# Shaping a minibinder against the lipoprotein LppC

The target is LppC, a putative bacterial lipoprotein, and the sequence used here may be a single domain of it.

Target sequence: MKLTSRAFEEGESIPRKYTCQGEGVSPPLEISGVPADAKSLVLLLDDPDVPTFVRKEQMWDHWVVYDIPSSTTRVEEGDKLGTLGKNTSGNNCYEGPCPPDREHRYFFHLYALDTKLGFPEGETKQEVLDAMQGHILAQAELMGRYEKS

The binder is a helical miniprotein of 92 residues.

Starting design: GIIADRIFKAYDDFDFVALRKLLKGLTFREIEQVIEILEKNAEDEDIRLLIQFLEFIKKLVKQKIIELGLHDVHNEEQQNKMLQKVLDEFRF

Structure prediction before any mutation:
Amino acid sequence: MKLTSRAFEEGESIPRKYTCQGEGVSPPLEISGVPADAKSLVLLLDDPDVPTFVRKEQMWDHWVVYDIPSSTTRVEEGDKLGTLGKNTSGNNCYEGPCPPDREHRYFFHLYALDTKLGFPEGETKQEVLDAMQGHILAQAELMGRYEKS
Amino acid sequence: GIIADRIFKAYDDFDFVALRKLLKGLTFREIEQVIEILEKNAEDEDIRLLIQFLEFIKKLVKQKIIELGLHDVHNEEQQNKMLQKVLDEFRF
Repeated sequence: MKLTSRAFEEGESIPRKYTCQGEGVSPPLEISGVPADAKSLVLLLDDPDVPTFVRKEQMWDHWVVYDIPSSTTRVEEGDKLGTLGKNTSGNNCYEGPCPPDREHRYFFHLYALDTKLGFPEGETKQEVLDAMQGHILAQAELMGRYEKS
Repeated sequence: GIIADRIFKAYDDFDFVALRKLLKGLTFREIEQVIEILEKNAEDEDIRLLIQFLEFIKKLVKQKIIELGLHDVHNEEQQNKMLQKVLDEFRF
């Protein structure tokens, strides 16, 4: 299974358009190689570079999406997909990169599941991760960087 | 104080919604007073981390004053106004 974006390559800067210094819409994504027995996808975006005095786990959750159709191969920028979970800011939406201190890494995590989760909107990343246990068929990752200018 | 204890509990629980709400109820000077109270127990690692977090918020306020071309980072009205903006926009 593979996760890419036509807007940036693995390890490159996320374009300003998709950040707090631009429109703040979600970037376009391409998905391939989803297992044929997958029933749904999960997409998570998080930042592991948060200072320890902000969070001991050093993690900020930017996008939590579950029950994405397993047939999904192309996500356009700003697309509504799946069911929206709650980010660390407390909102059920994409939150663009906005690191106030230095360059951070932003990881898009894709999971293919053998089930649908079936939750309403507003589950946290941890609640989604807990519900996924024993159901993960495949996973993929895309990393982009951002530093405010 | 009671406010310092509530801030520490929200911080320690990683409840950023509650923490933001508590801090938005304070002036910049009152945040400095909370830091002074917390410094009395700075042997505790979690209290030291909260002090660093509050100092980081103060730094962001001063940076925002400079970014907006305002003259005096020590002006209380500007500090309080920018504190509200920093807290509303706080994210990574």

The site on LppC is built mostly from loops: V50 to E57, T88 to G90, and E95 to D101. Neighbouring strands contribute D47, W60, H62, H104 and Y106. Each variant is made from the running best, initially the starting design, and compared with it. Replacements always refer to the binder. All structures and binding effects described here are model predictions, and none is an experimental finding.

## The C-terminal tail and helix 4

The variant carrying R91V and F92M, modelled against the target, shows a predicted gain in affinity. Both positions lie in the binder's tail. V91 rests against target W60, E95 and C98, as the arginine did. M92 keeps the phenylalanine's contacts with target V50, V54, W60 and P100 and its backbone hydrogen bonds to C98 and Y106, while those with P51 and H104 drop out of this model. A flexible nonpolar chain may fit here more easily than a ring, but the two replacements cannot be credited separately. Both are carried forward.

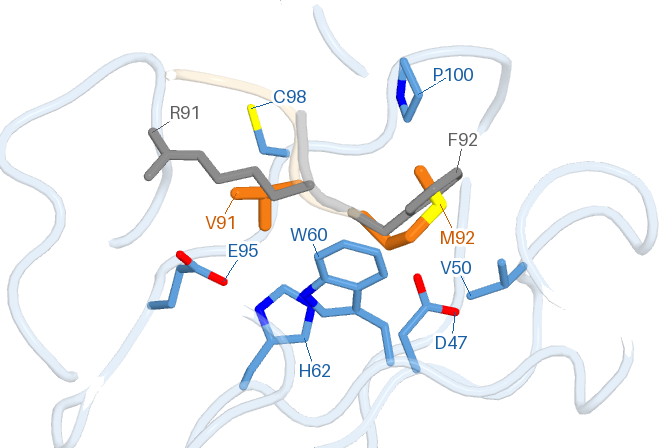
R91V and F92M near target V50, W60, E95, C98 and P100, with old side chains in gray, new ones in orange and target residues in blue. Here and below, any dashes link polar atoms that lie close in one sampled model; the text counts only contacts that most of the models share.

Set against the running best, the F56V variant is predicted to bind much more weakly. In helix 4, binder F56 spans target F53, P100 and D101, whereas valine reaches only F53. Binder L60 also loses contact with P100. The large ring probably serves as a bridge between two target loops, so F56 stays.

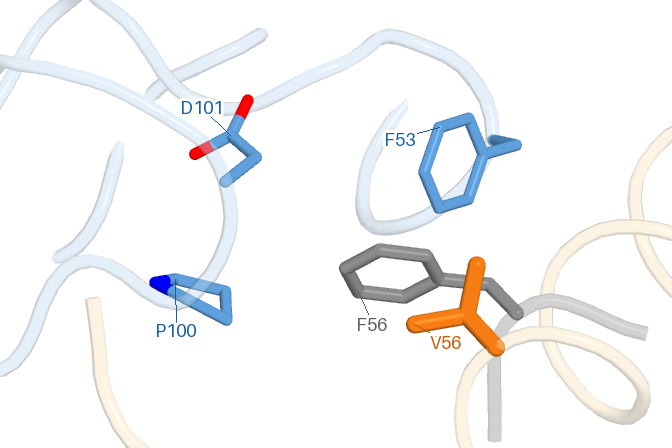
F56V with target F53, P100 and D101.

Taken together, R20K and Q52W appear to disfavor binding in the model. In helix 2, lysine loses the hydrogen bond that R20 makes to target S89. In helix 4, tryptophan lies against target F53 just as glutamine did, finding no new partner for its extra bulk. Either replacement could be responsible, and neither is kept.

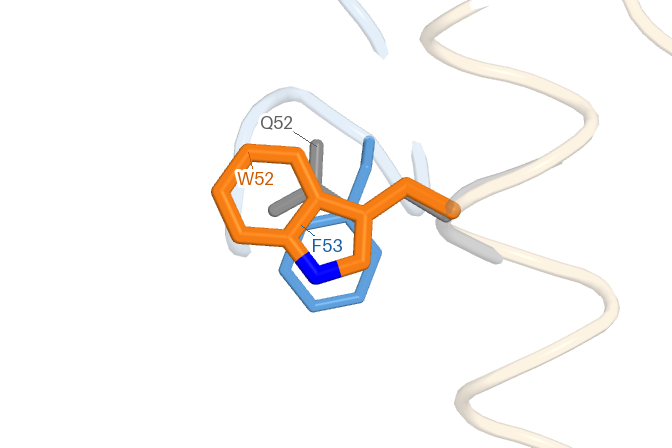
Q52W beside target F53.

## Helix 2 and the tip of the tail

For F16I, the consequence is that predicted binding improves. This helix 2 position still touches target W60 and now reaches S89 too. Nearby, binder F14 gives up a backbone hydrogen bond to target R55 and a contact with K56, settling instead against R55, W60 and T88. The smaller side chain may leave its neighbour room to pack. F16I joins the running best.

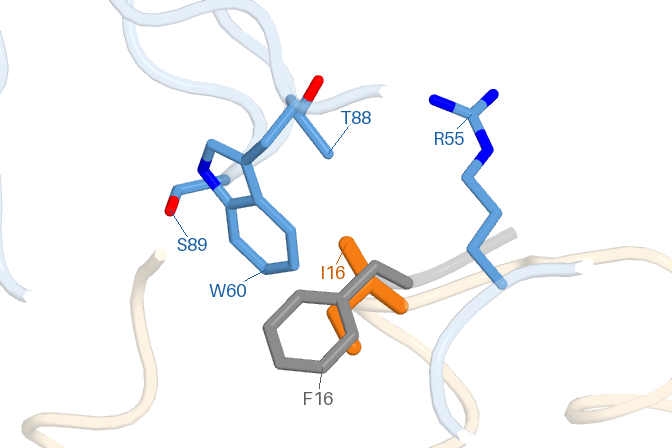
F16I among target R55, W60, T88 and S89.

Here M92S is examined, and predicted binding is greatly diminished by it. Serine keeps the backbone hydrogen bonds and adds bonds to target D47 and H104, but it loses methionine's packing with V50, V54, P100 and H104. Binder F90 picks up target P100, while binder L60 leaves it and binder F14 leaves target W60. In this setting, the new polar bonds apparently do not repay the lost packing. M92 is retained.

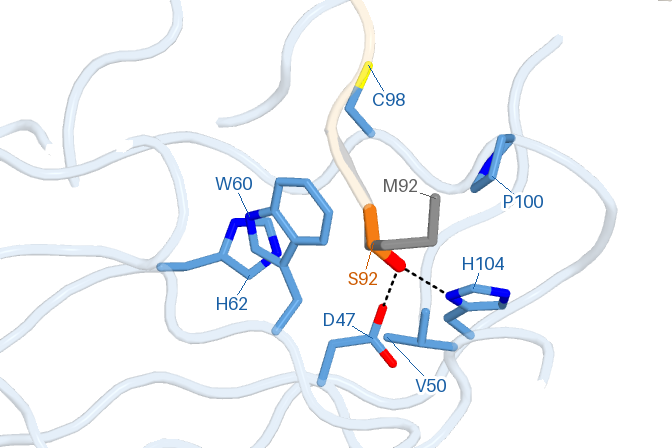
M92S with target D47, V50, W60, P100 and H104.

Variant M92V shows a computed loss in affinity. Valine still meets target V50, W60 and P100, but not V54 or H104, and binder L60 again parts from P100. A new backbone hydrogen bond to target H62 and a salt bridge from binder D12 to target K56 accompany these losses. The short, branched side chain probably fills the space less well, and it is not adopted.

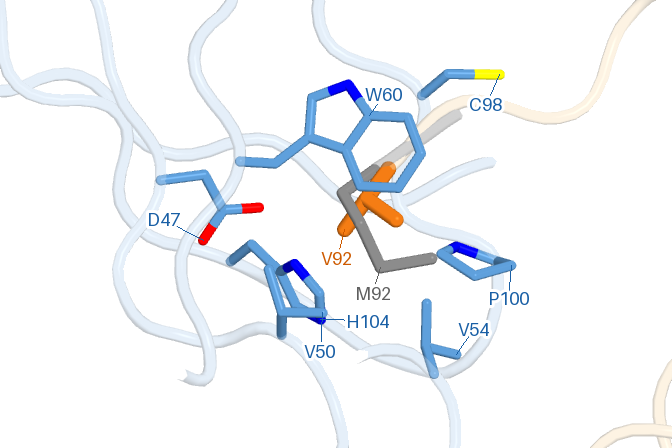
M92V with target V50, V54, W60, P100 and H104.

## Helices 3 and 4 and their neighbours

The N41D variant and the running best are predicted to bind about equally well. Position 41, in helix 3, makes no lasting contact with the target as either asparagine or aspartate, which fits the lack of effect. The running best is unchanged.

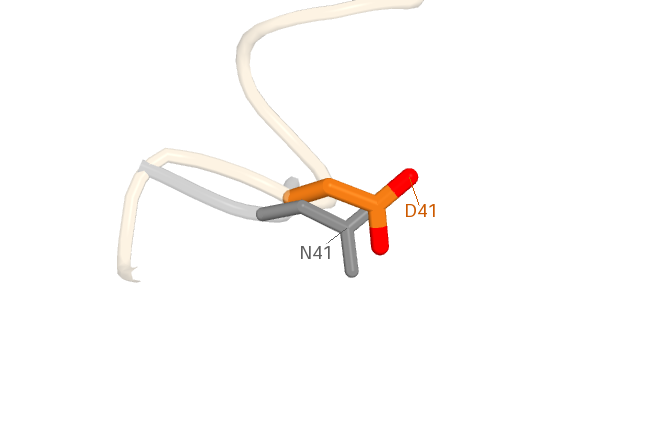
N41D, with no target residue close enough to be drawn.

Taken on its own, L49I appears to disfavor binding strongly in the model. Binder L49, in helix 4, touches target F53 and K56, while isoleucine keeps only F53. The two side chains are the same size, but isoleucine branches closer to the backbone, which may alter both its reach and its fit in the helix. Leucine stays.

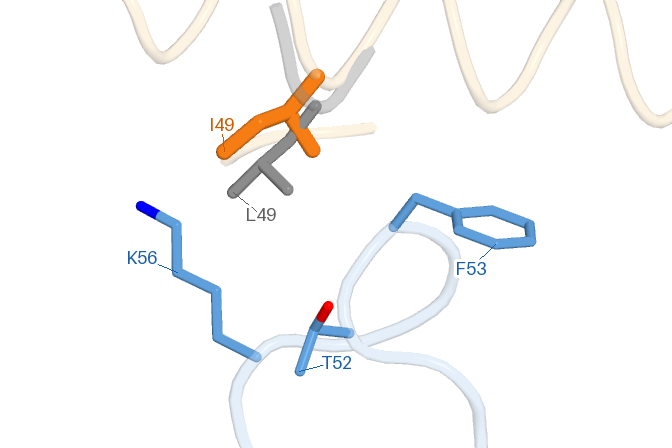
L49I beside target T52, F53 and K56.

With F53M, predicted binding worsens sharply. The binder's F53, also in helix 4, lies against the target's F53 and V54, and methionine keeps both partners. The only lost contact is between binder F90 and target W60, so the contacts hardly explain the size of the drop. A rigid ring may stack against the target and support the tail better than a flexible chain. The phenylalanine is retained.

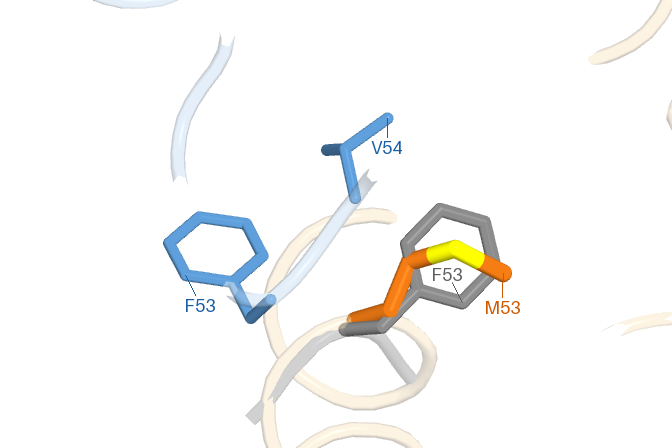
Binder replacement F53M against target F53 and V54.

Here D46N and M92L are examined together, and predicted binding is diminished. In helix 4, the salt bridge from D46 to target K56 becomes an uncharged hydrogen bond, although binder D12 now pairs with that lysine. In the tail, leucine keeps target V50, W60 and P100 but misses V54 and H104, and binder F56 gains V54. Weaker charge pairing or shorter reach could account for the result. Neither replacement is kept.

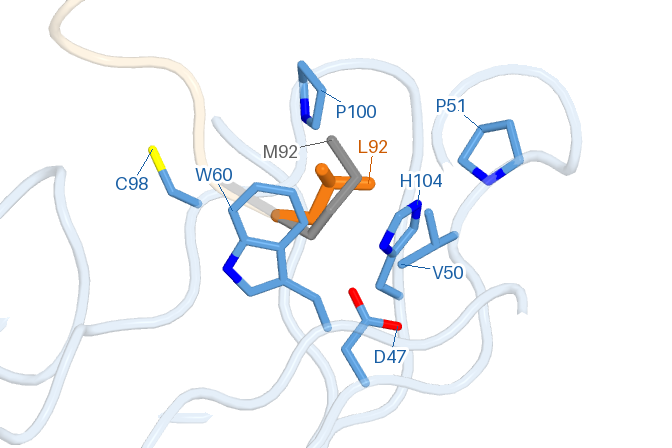
M92L with target V50, W60, C98, P100 and H104.

The variant combining D46E, L49I and V91I shows a large predicted loss in affinity. Glutamate keeps the negative charge at position 46 but has no stable partner, and I49 again misses target K56, so two links to that lysine disappear. I91 has the same partners as valine, while binder M92 loses target V54. Since L49I alone causes a large drop, the result says little about the other two. All three are set aside.

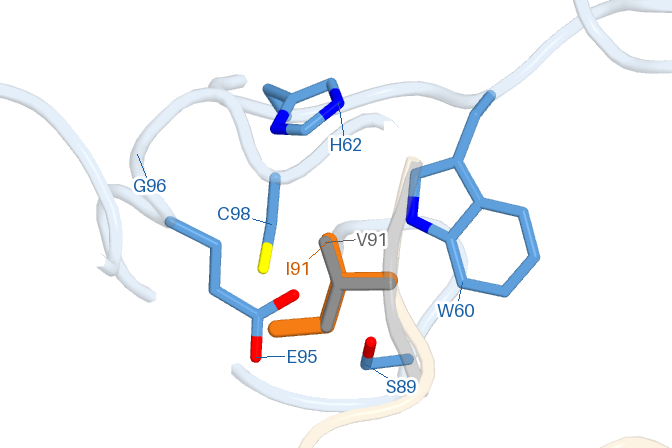
V91I with target W60, E95 and C98.

Compared with the running best, the variant with R20Y and F56T is predicted to bind far more weakly. Position 20 trades a glancing contact with target S89 for an equally faint one with W60. T56, like V56, keeps target F53 but loses P100 and D101. Binder L60 leaves P100 too, while binder F90 shifts from target W60 to P100. The resemblance to F56V suggests that the missing ring is the main cause, and the pair is dropped.

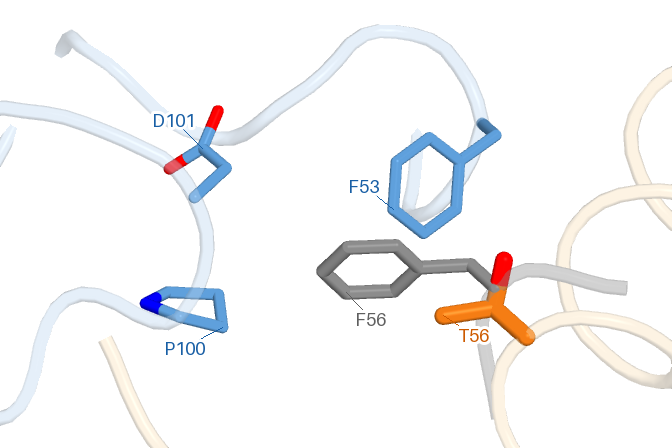
F56T with target F53, P100 and D101.

## The loop after helix 1 and the tail

Together, F14D and M92D appear to disfavor binding strongly in the model. In the loop after helix 1, D14 exchanges packing on target R55, W60 and T88 for hydrogen bonds to R55 and K56, but it sits close to the negatively charged E57. D92 keeps most of methionine's contacts while approaching target D47. Each new carboxylate thus faces a like charge, and the repulsion plausibly outweighs a salt bridge gained between binder D12 and target K56. Neither is carried forward.

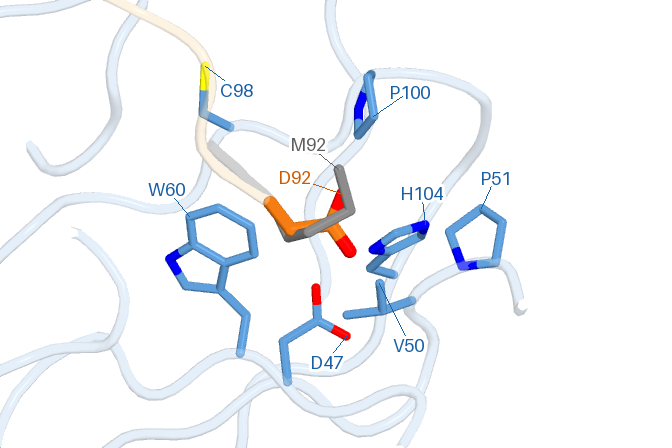
M92D with target D47, V50, W60, P100 and H104.

For F14Y with M92I, predicted binding worsens greatly. Tyrosine does not reproduce the phenylalanine's packing on target R55, W60 and T88. It touches K56 and forms a backbone hydrogen bond to R55, while binder I16 takes up T88. I92 keeps methionine's partners apart from target H104. The contacts do not show how the cost is divided, and the running best stands.

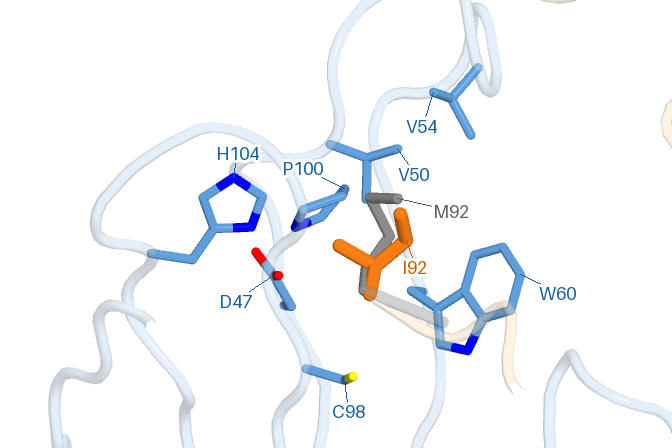
M92I with target V50, V54, W60, P100 and H104.

Here F14G, I16H and N41D are examined together, and predicted binding is enhanced. G14 gives up side-chain packing and makes a backbone hydrogen bond to target R55. H16 keeps target W60 but loses S89, and D41 remains out of contact. Elsewhere, binder D12 forms a salt bridge with target K56, binder R20 bonds to the backbone of S89, and binder L49 gains T52.

Glycine may let the loop settle closer, as the bond to R55 also appears with D14 and Y14 and cannot explain the gain by itself. N41D alone makes little difference, which points toward positions 14 and 16 without separating them. All three replacements enter the running best.

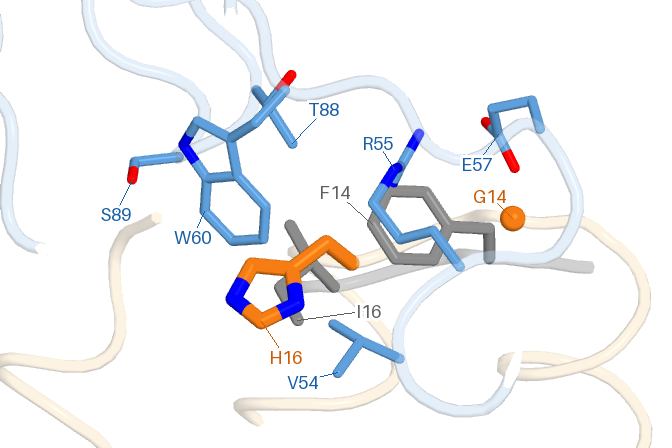
F14G and I16H near target R55, E57, W60, T88 and S89.

Variant M92I, modelled on this new background, shows a predicted loss in affinity. Isoleucine gains target V54 but loses H104, and binder L60 loses target P100. Like valine and leucine, it falls short of the histidine, suggesting that methionine's long, unbranched chain suits this space better. M92 stays.

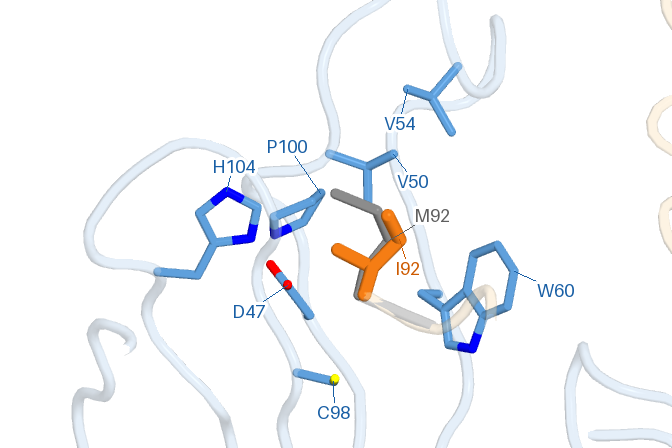
M92I among target V50, V54, W60, P100 and H104.

The variant with H16F, K64E and M92S is predicted to bind about as well as the running best. F16 touches target W60 as histidine does, and position 64, in helix 4, has no lasting target contact with either charge. S92 again trades packing for hydrogen bonds to target D47 and H104, and binder F90 replaces L60 against target P100.

The contacts do not explain why serine is tolerated here when it is so costly alone. The accompanying replacements or the altered loop may compensate, so its penalty seems to depend on context. The running best is unchanged.

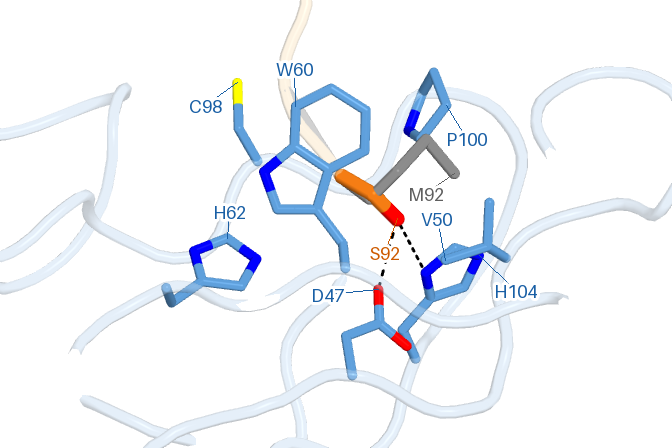
M92S among target D47, V50, W60, P100 and H104.

## The assembled interface

The best design overall is the variant that introduces F14G, I16H and N41D. Relative to the start, it carries F14G, F16H, N41D, R91V and F92M. It is predicted to bind far better than the starting design, and its interface is modelled with confidence.

Final design: GIIADRIFKAYDDGDHVALRKLLKGLTFREIEQVIEILEKDAEDEDIRLLIQFLEFIKKLVKQKIIELGLHDVHNEEQQNKMLQKVLDEFVM

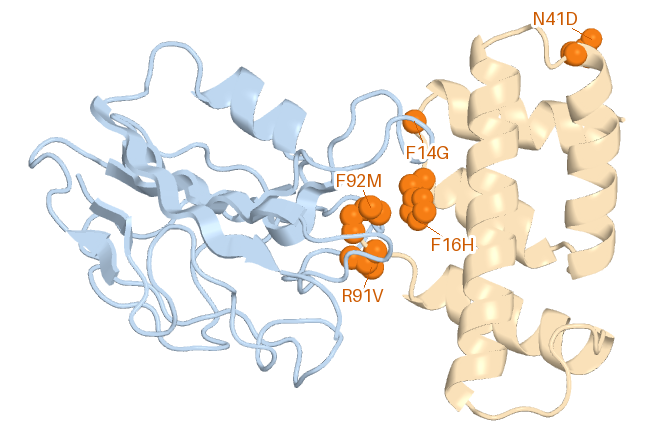
The whole final complex, with the target in pale blue, the binder in pale orange and side chains that differ from the start as orange spheres.

## What LppC wants from a binder

The predictions favor a binder that surrounds the target's F53 with Y11, L49, Q52, F53 and F56. The clearest preferences are for leucine at 49 and phenylalanine at both 53 and 56, with the ring at 56 reaching across to target P100 and D101. Isoleucine at 49, methionine at 53 and small side chains at 56 are best avoided.

The tail forms a second anchor, with binder F90, V91 and M92 gathered around target W60. The backbone of residue 92 bonds to target C98 and Y106 whichever side chain is tried. Methionine is the favored choice there, since the other aliphatic residues appear only in variants with weaker predicted binding, and serine is tolerated in just one combination.

At the rim, the predictions favor binder G14 together with H16, accompanied by D12 paired with target K56 and R20 bonded to target S89. Acidic side chains facing target D47 or E57 are probably best avoided, although they are tested only together. Positions 41 and 64 make no steady contact with the target and show no clear preference.